Student: The starting design is a nanobody against a bacterial protein N-acetyltransferase of the RimJ/RimL family.

Target: MRIRNFVPSDAEYIIGWLSDEREFRLWCADRYDHFPIIADDIIERYFEDSKGGRFLPFTAEDENGSVIGHFILRYPSDDKAVLRLGFVILDKSARGKGFGCEMVGLAKKYASEVLNARKLTLGVFENNTSAYKCYLSAGFVPSGEYDSFQVFGENWKSIEMEVTF

Starting binder: EVQLVESGGGLVQPGRSLTLSCAASGFRFRNSKMGWYRQAPGKQRELVAAIGSLRIKYADSVKGRFTISRDNAKNSIYLQMNSLRPEDTALYYCARIEDFRNPEVVDYWGQGTQVTVSS

This is the structural model for those sequences.
């Protein structure tokens, strides 16, 4: 697996991986106020958010150059030593094969070695058990903070996790 | 060009109500995180309330008295302020927020609208 910068044509792959509204909310939380979204919604958001160099979208490819995953790194504050991982998703065919943990490992390496971060943070819904276990195995630990969202008439708890370098 | 224009401030007696409005332009409002901040004389600017698509946050000092809302069709946010107290006297700012967890990081500020609560 290797990572490269996101390009607009990658957005259609991400749309294809988001087949139902529950999975969509696990992926984006409250970043979009409607479902479904189209590729242009992603492209326009990423263009706007990338202004100022504080939002960096990436695409993961397999050994054959096929697009299999996506994530972003962003600066959640003026502290350039702290980055946040978000919008983590894999092609459905690549799931359950260790590629998620590999991709998170590459995101950590890029954050620490290329961007010189001392800490990488994320939020994960507690009902997203597979993602939570993947982040634990990648060395993230719960920070003790959480957030609450109203999703489908339910209260979903998001667990804050972090890793230090 | 991003613009945030506040209105609805004024002088009111304690126990009364005001509604603040903020009209936004020059960005994709629908998915943005927005907030109201205030700065009392001699104090730091503080978050009053923040609103996203699926969550709202309030400062403890205003919970149960103030209500934030948004209207995506009008690109606007509002702050309904009930049971006003002298300590609510401040310059109130509309803002676009980068992250709910770091409310001190504000992308854009409005000019502010003065609220004065005095008998």
């Amino acid at each position: 697996m290797r990572i490269r910068n996101f390009v607009p044509s990658d957005a259609e792959y991400i749309i294809g991986w988001l087949s139902d509204e529950r999975e969509f909310r696990l992926w984006c939380a409250d970043r979009y106020d409607h479902f479904p979204i189209i590729a242009d919604d992603i492209i326009e958001r990423y263009f706007e958010d990338s202004k100022g160099g504080r939002f960096l979208p990436f695409t993961a490819e397999d050994e054959n150059g096929s697009v299999i995953g996506h994530f972003i790194l962003r600066y959640p504050s003026d502290d350039k030593a702290v980055l946040r991982l978000g919008f983590v998703i894999l092609d459905k065919s690549a799931r359950g094969k260790g590629f998620g943990c590999e991709m998170v490992g590459l995101a950590k390496k890029y954050a620490s070695e290329v961007l010189n971060a001392r800490k990488l943070t994320l939020g994960v819904f507690e009902n997203n058990t597979s993602a939570y276990k993947c982040y634990l195995s990648a060395g993230f630990v719960p920070s003790g903070e959480y957030d609450s969202f109203q999703v489908f008439g339910e209260n979903w708890k998001s667990i804050e996790m972090e890793v230090t370098f | 060009e991003v613009q945030l224009v506040e209105s609805g401030g004024g002088l009111v007696q304690p126990g009364r109500s005001l509604t603040l409005s903020c009209a936004a332009s020059g960005f994709r409002f629908r998915n943005s995180k927005m907030g109201w901040y205030r700065q009392a004389p001699g104090k730091q600017r503080e978050l009053v309330a923040a609103i996203g698509s699926l969550r709202i946050k309030y400062a403890d000092s205003v919970k149960g008295r103030f209500t934030i809302s948004r209207d995506n069709a009008k690109n606007s946010i509002y702050l309904q302020m009930n049971s006003l107290r002298p300590e609510d006297t401040a310059l109130y700012y509309c803002a676009r927020i980068e992250d709910f967890r770091n409310p001190e990081v504000v992308d854009y500020w409005g000019q502010g609208t003065q609220v004065t609560v005095s008998s």

How does it sit?

Tutor: All structures and binding effects here are computed predictions, not experimental measurements. Numbering is sequential along each chain, with no antibody scheme.

The binder's CDR1 lies against target Y32 and D33 and reaches E44. CDR2 gathers around target D30 and extends to D147 and F149 on a strand. CDR3 rests on target S77 and forms salt bridges with target R74, E145, D147 and E160.

Student: In CDR2, binder L54 packs against target R25 and D30, while binder R55 pairs with target D30 and D147 and touches F149. What do L54→H and R55→G do?

Tutor: Predicted affinity is far lower, so the start remains the parent, the design that swaps build on. No reliable pose emerges. Glycine cannot replace arginine's salt bridges, a plausible cost, though histidine may contribute.

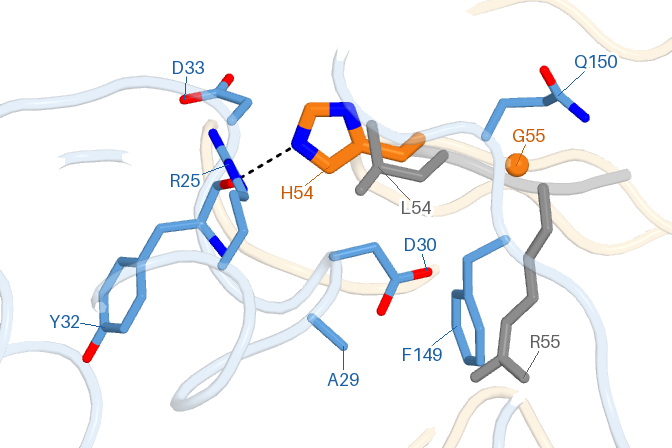
Binder L54→H and R55→G near target R25, D30 and F149, with old side chains gray, new ones orange and target residues blue. Dashes in these pictures mark polar contacts in a single prediction; only those that persist from model to model count as bonds in the text.

Student: Suppose binder L54→H comes with D99→Q in CDR3, where the aspartate pairs with target R74?

Tutor: That design also ranks far lower, and its placement is uncertain. Neutral glutamine would give up the charge pairing, but the shared histidine swap could be hurting both designs.

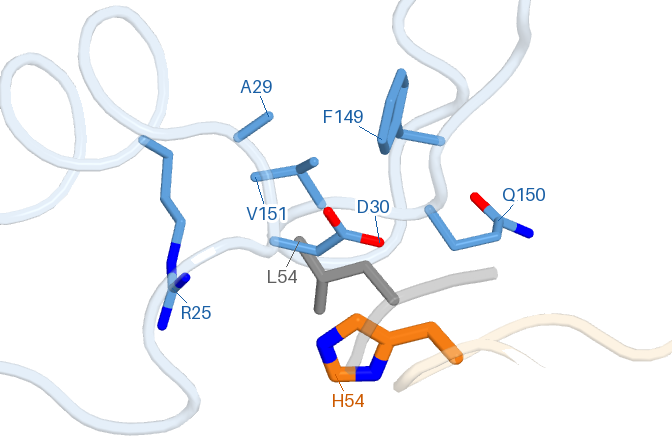
Binder L54→H beside target R25, D30 and F149.

Student: Binder N31 touches target Y32 and hydrogen-bonds to the backbone of D33, and binder V105 rests on target S77. What about N31→H with V105→H?

Tutor: The pair is expected to hurt. Without a dependable pose, I can only suggest that the larger rings fit poorly against these target loops.

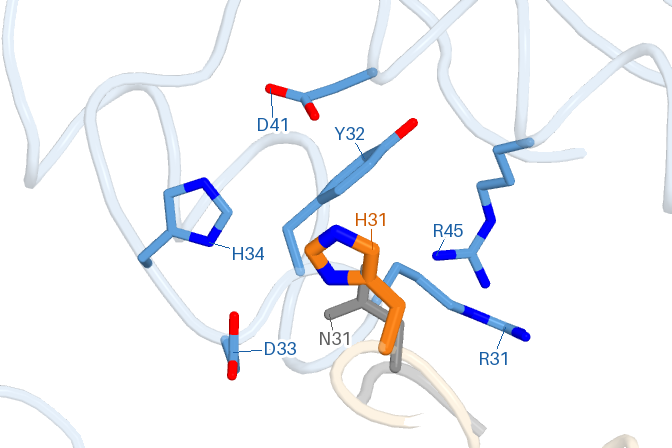
Binder N31→H near target Y32, D33 and R45.

Student: And L54→Y with R55→Y, at the binder positions beside target D30?

Tutor: These are predicted to weaken binding greatly, and the binder finds no clear seat. Tyrosine lacks the charge that suits the target's aspartates, and adjacent rings may crowd the site.

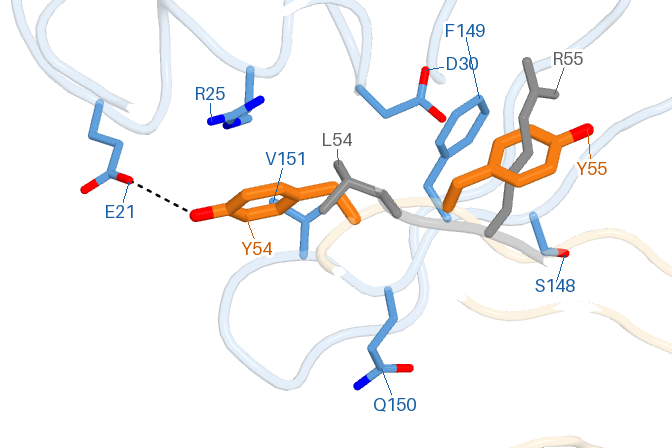
Binder L54→Y and R55→Y near target R25, D30 and F149.

Student: Binder R28 forms a salt bridge with target E44, and binder N102 touches target S77. How do R28→T and N102→H fare?

Tutor: The design ranks higher and becomes the parent. T28 has no steady contact, but H102 lies against target P76 as well as S77. Binder K33 also gains a salt bridge to target D30, and binder L54 reaches target F149. The extra packing may outweigh the lost bridge, though neither swap is isolated.

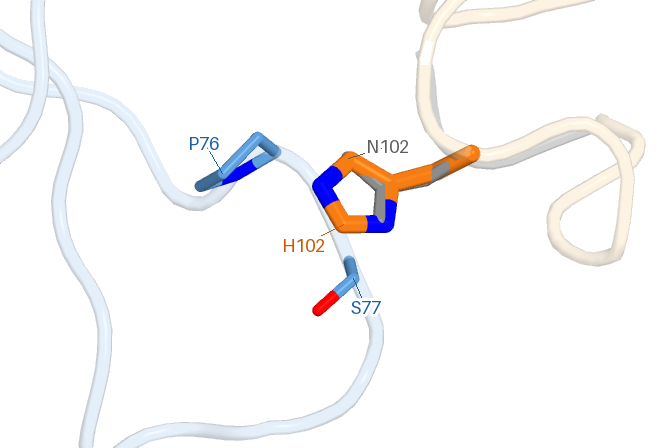
Binder N102→H beside target P76 and S77.

Student: Binder S53 hydrogen-bonds to the backbone of target D30 and touches D33. What happens with S53→N plus V105→T, next to target S77?

Tutor: Predicted affinity is far higher, and both swaps carry forward. N53 keeps that hydrogen bond, packs against target D30 and also bonds to it through its own backbone. T105 stays on target S77. In CDR1, binder T28 now bonds to target E48, while binder R30 loses its bridge to target D33. The longer amide may fit this target loop more closely than serine.

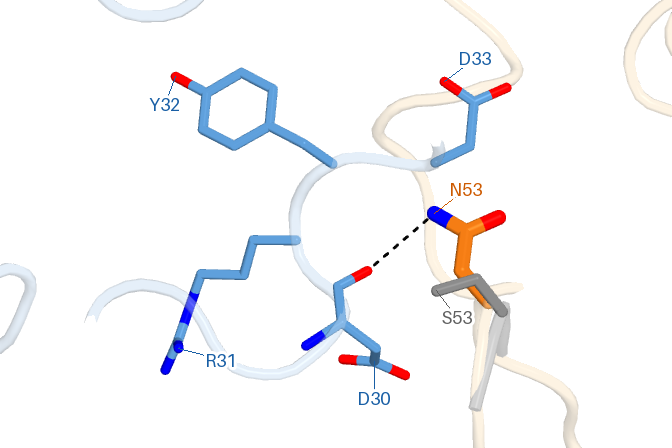
Binder S53→N against the target loop from D30 to D33.

Student: Binder G52 only grazes target D30, while binder R55 bridges target D30 and D147. What of G52→S with R55→K?

Tutor: Together they are expected to reduce affinity. S52 hydrogen-bonds to target D30, but K55 keeps only the bridge to target D147, losing D30 and F149. Arginine's broad, flat tip probably spans these partners better than lysine's amine.

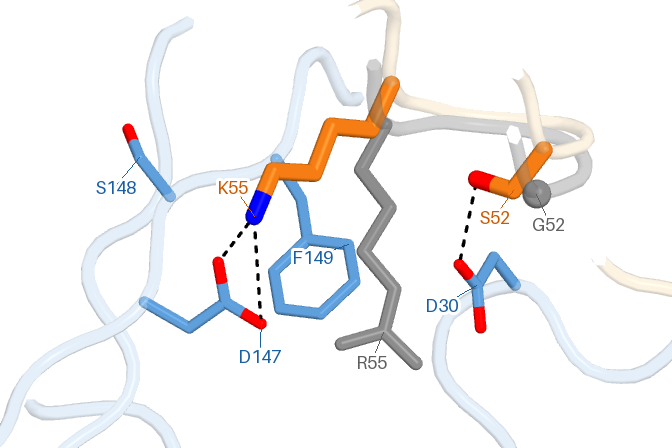
Binder G52→S and R55→K near target D30, D147 and F149.

Student: Binder N53 sits on target D30 and D33, and binder R101 pairs with target E145 and E160, close to R84. How about N53→D and R101→D?

Tutor: This design ranks far below the parent. The pose changes, with D53 just brushing target D33 and D101 holding no steady contact. Both swaps bring negative charge to acidic patches, so repulsion is a likely cause.

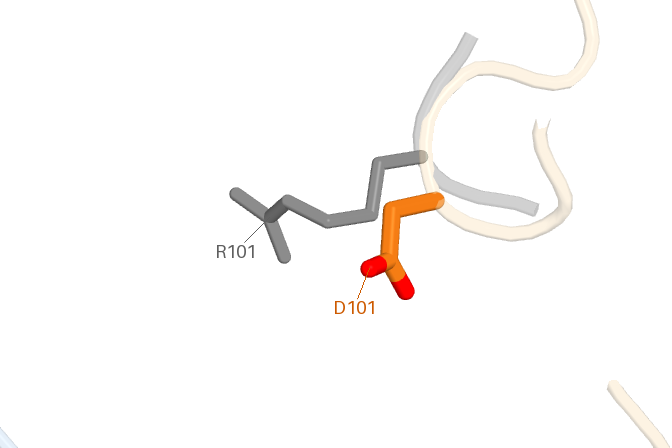
Binder R101→D, with the old binder laid onto the new pose.

Student: Binder E98 skims target R54 and the stretch from R74 to P76. What if E98→L accompanies N53→S, restoring serine beside target D30?

Tutor: Predicted affinity is lower. L98 packs against target R54, but S53 lacks the bond that asparagine's backbone makes to target D30, and binder T28 loses a hydrogen bond to target E48. Giving up asparagine may cost more than any new packing returns.

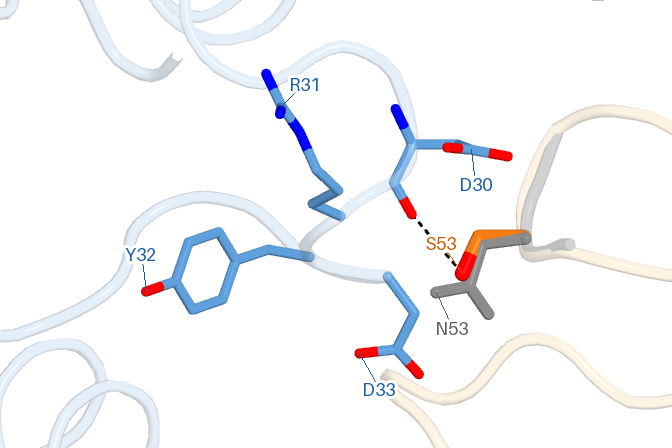
Binder N53→S beside target D30 and D33.

Student: In CDR1, binder F27 lightly touches target E48, and binder T28 hydrogen-bonds to it through both backbone and side chain. What follows from F27→N and T28→I?

Tutor: They are predicted to weaken binding. Neither new residue holds a steady contact, and binder N72, in the framework, loses its hydrogen bond to target D33. Isoleucine has no hydroxyl to offer the glutamate, and removing phenylalanine might unsettle CDR1.

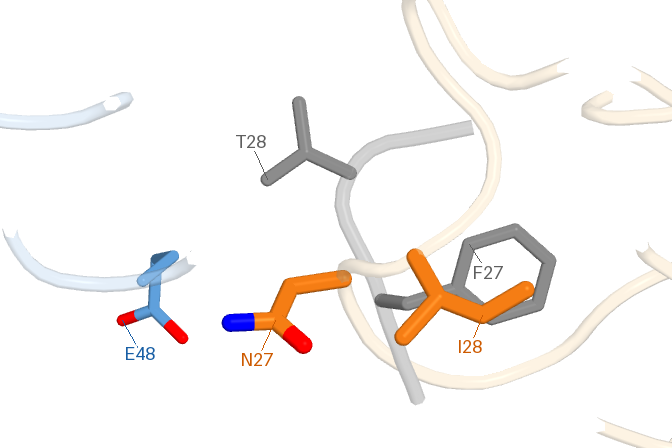
Binder F27→N and T28→I near target E48, with the old binder laid onto the new pose.

Student: Binder N53 and R55 both engage target D30. How do N53→D and R55→K behave together?

Tutor: They are expected to hurt badly, and no trustworthy pose results. Each swap also appears in an earlier, lower-ranking design. My inference is that the acid repels target D30 while lysine holds it less well.

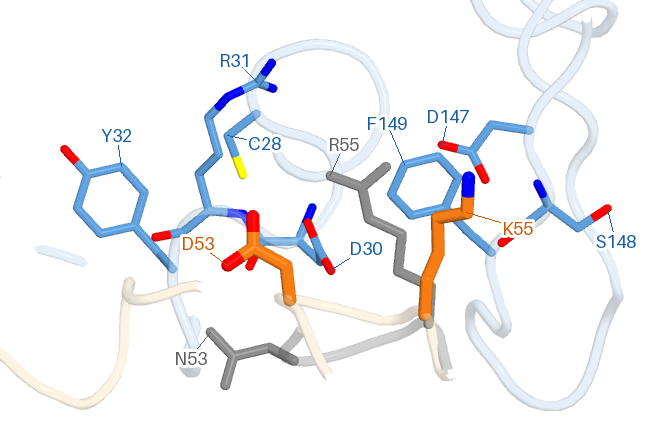
Binder N53→D and R55→K near target D30 and D147, with the variant laid onto the parent's pose.

Student: Binder L54 touches target R25 and makes backbone hydrogen bonds to D30 and Q150. Binder H102 lies on target P76 and S77. What about L54→I and H102→F?

Tutor: The design ranks lower. In a different pose, I54 keeps the bond to target Q150 and packs against A29, D30 and F149 through V151, while F102 has no steady partner. The branched isoleucine may reseat the binder, or phenylalanine may suit the polar target loop poorly.

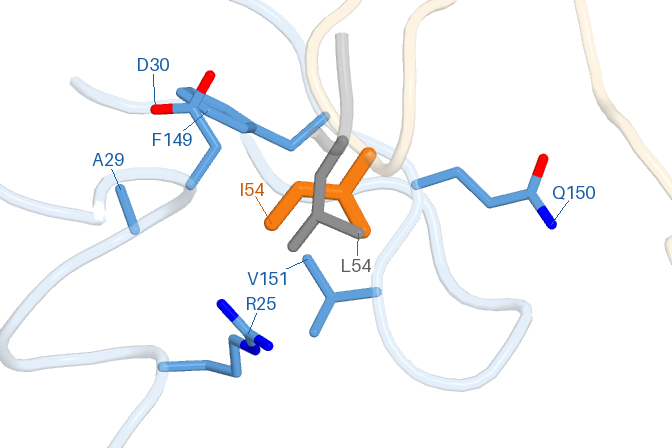
Binder L54→I among target A29, D30, F149, Q150 and V151.

Student: Binder K33 sits near the like charges of target R31 and R45. What does K33→Y do alongside E98→L, at the edge of target R54?

Tutor: The combination is expected to enhance affinity, making this the parent. Binder Y33 hydrogen-bonds to target D30 and packs against D30 and R31, while binder L98 lies on target R54. Binder N53 gives up its own backbone's bond to target D30. Trading repulsion for packing plausibly helps, but the credit cannot be divided between the swaps.

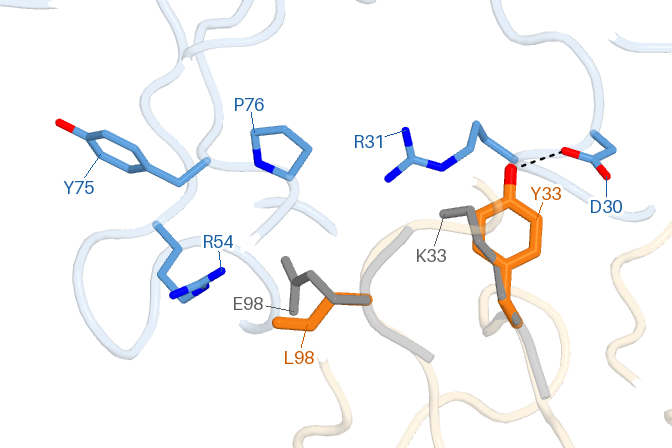
Binder K33→Y and E98→L near target D30, R31 and R54.

Student: Binder N53 still bonds to the backbone of target D30, and binder E104 hardly reaches target S77. And with N53→R and E104→H?

Tutor: Predicted affinity falls sharply. R53 still touches target D30 and D33 but hydrogen-bonds only through its own backbone, and H104 makes no lasting contact. CDR1 loses its bonds to target E48 and D41. Despite a suitable charge, arginine may be too long here and displace the neighbouring loop.

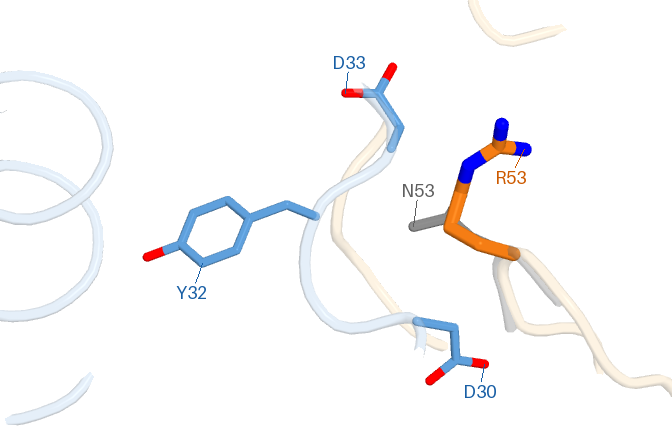
Binder N53→R beside target D30, Y32 and D33.

Student: Binder I56 has no steady target contact, and binder T105 rests on target S77. What do I56→T and T105→V change?

Tutor: The design ranks about level, so the parent stays. V105 touches target S77 and D78, and T56 remains uninvolved. The hydroxyl at binder position 105 seems dispensable, which suggests that S53→N matters more in the earlier pair.

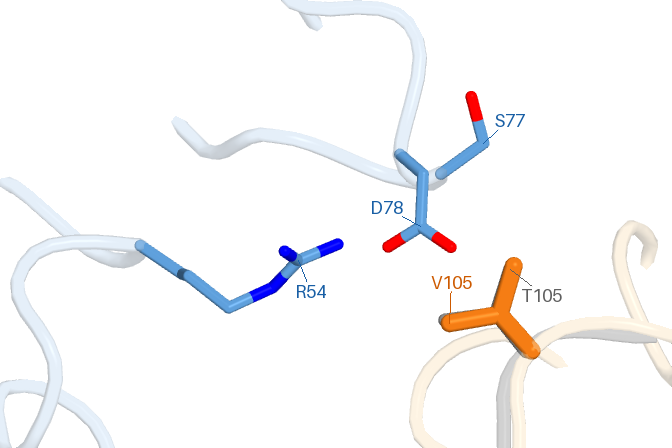
Binder T105→V near target R54, S77 and D78.

Student: Which design comes out best overall?

Tutor: The one carrying R28→T, K33→Y, S53→N, E98→L, N102→H and V105→T. It ranks far higher than the start, and its interface is predicted with confidence.

Final binder: EVQLVESGGGLVQPGRSLTLSCAASGFTFRNSYMGWYRQAPGKQRELVAAIGNLRIKYADSVKGRFTISRDNAKNSIYLQMNSLRPEDTALYYCARILDFRHPETVDYWGQGTQVTVSS

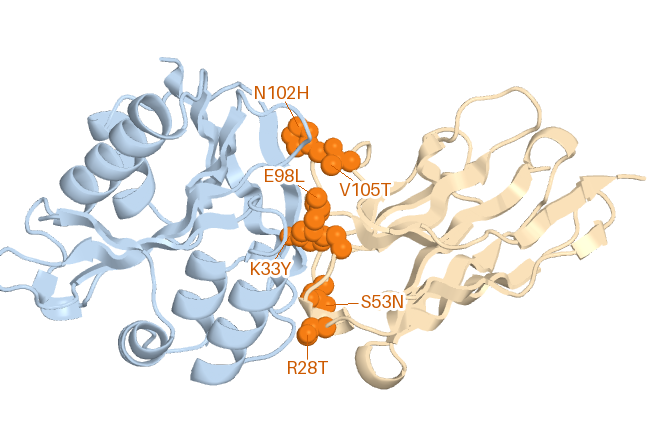
The whole final complex, with the target pale blue, the binder pale orange and side chains that differ from the start as orange spheres.

Student: So what does this target want from a binder?

Tutor: The predictions favor a close fit around target D30, with binder tyrosine at 33, asparagine at 53, leucine at 54 and an arginine at 55 that also reaches target D147. In CDR3 they favor complementary charges: binder D99 for target R74, and binder R101 for target E145, D147 and E160. At the edges, binder T28 offers a hydroxyl to target E48, and binder L98 and H102 cover target R54, P76 and S77. Binder position 105 accepts threonine or valine.

Since the swaps come in pairs, single-position advice is inference. The predictions argue against acids at binder 53 and 101, a long side chain at 53, rings at 54, and replacing the arginine at 55, even with lysine.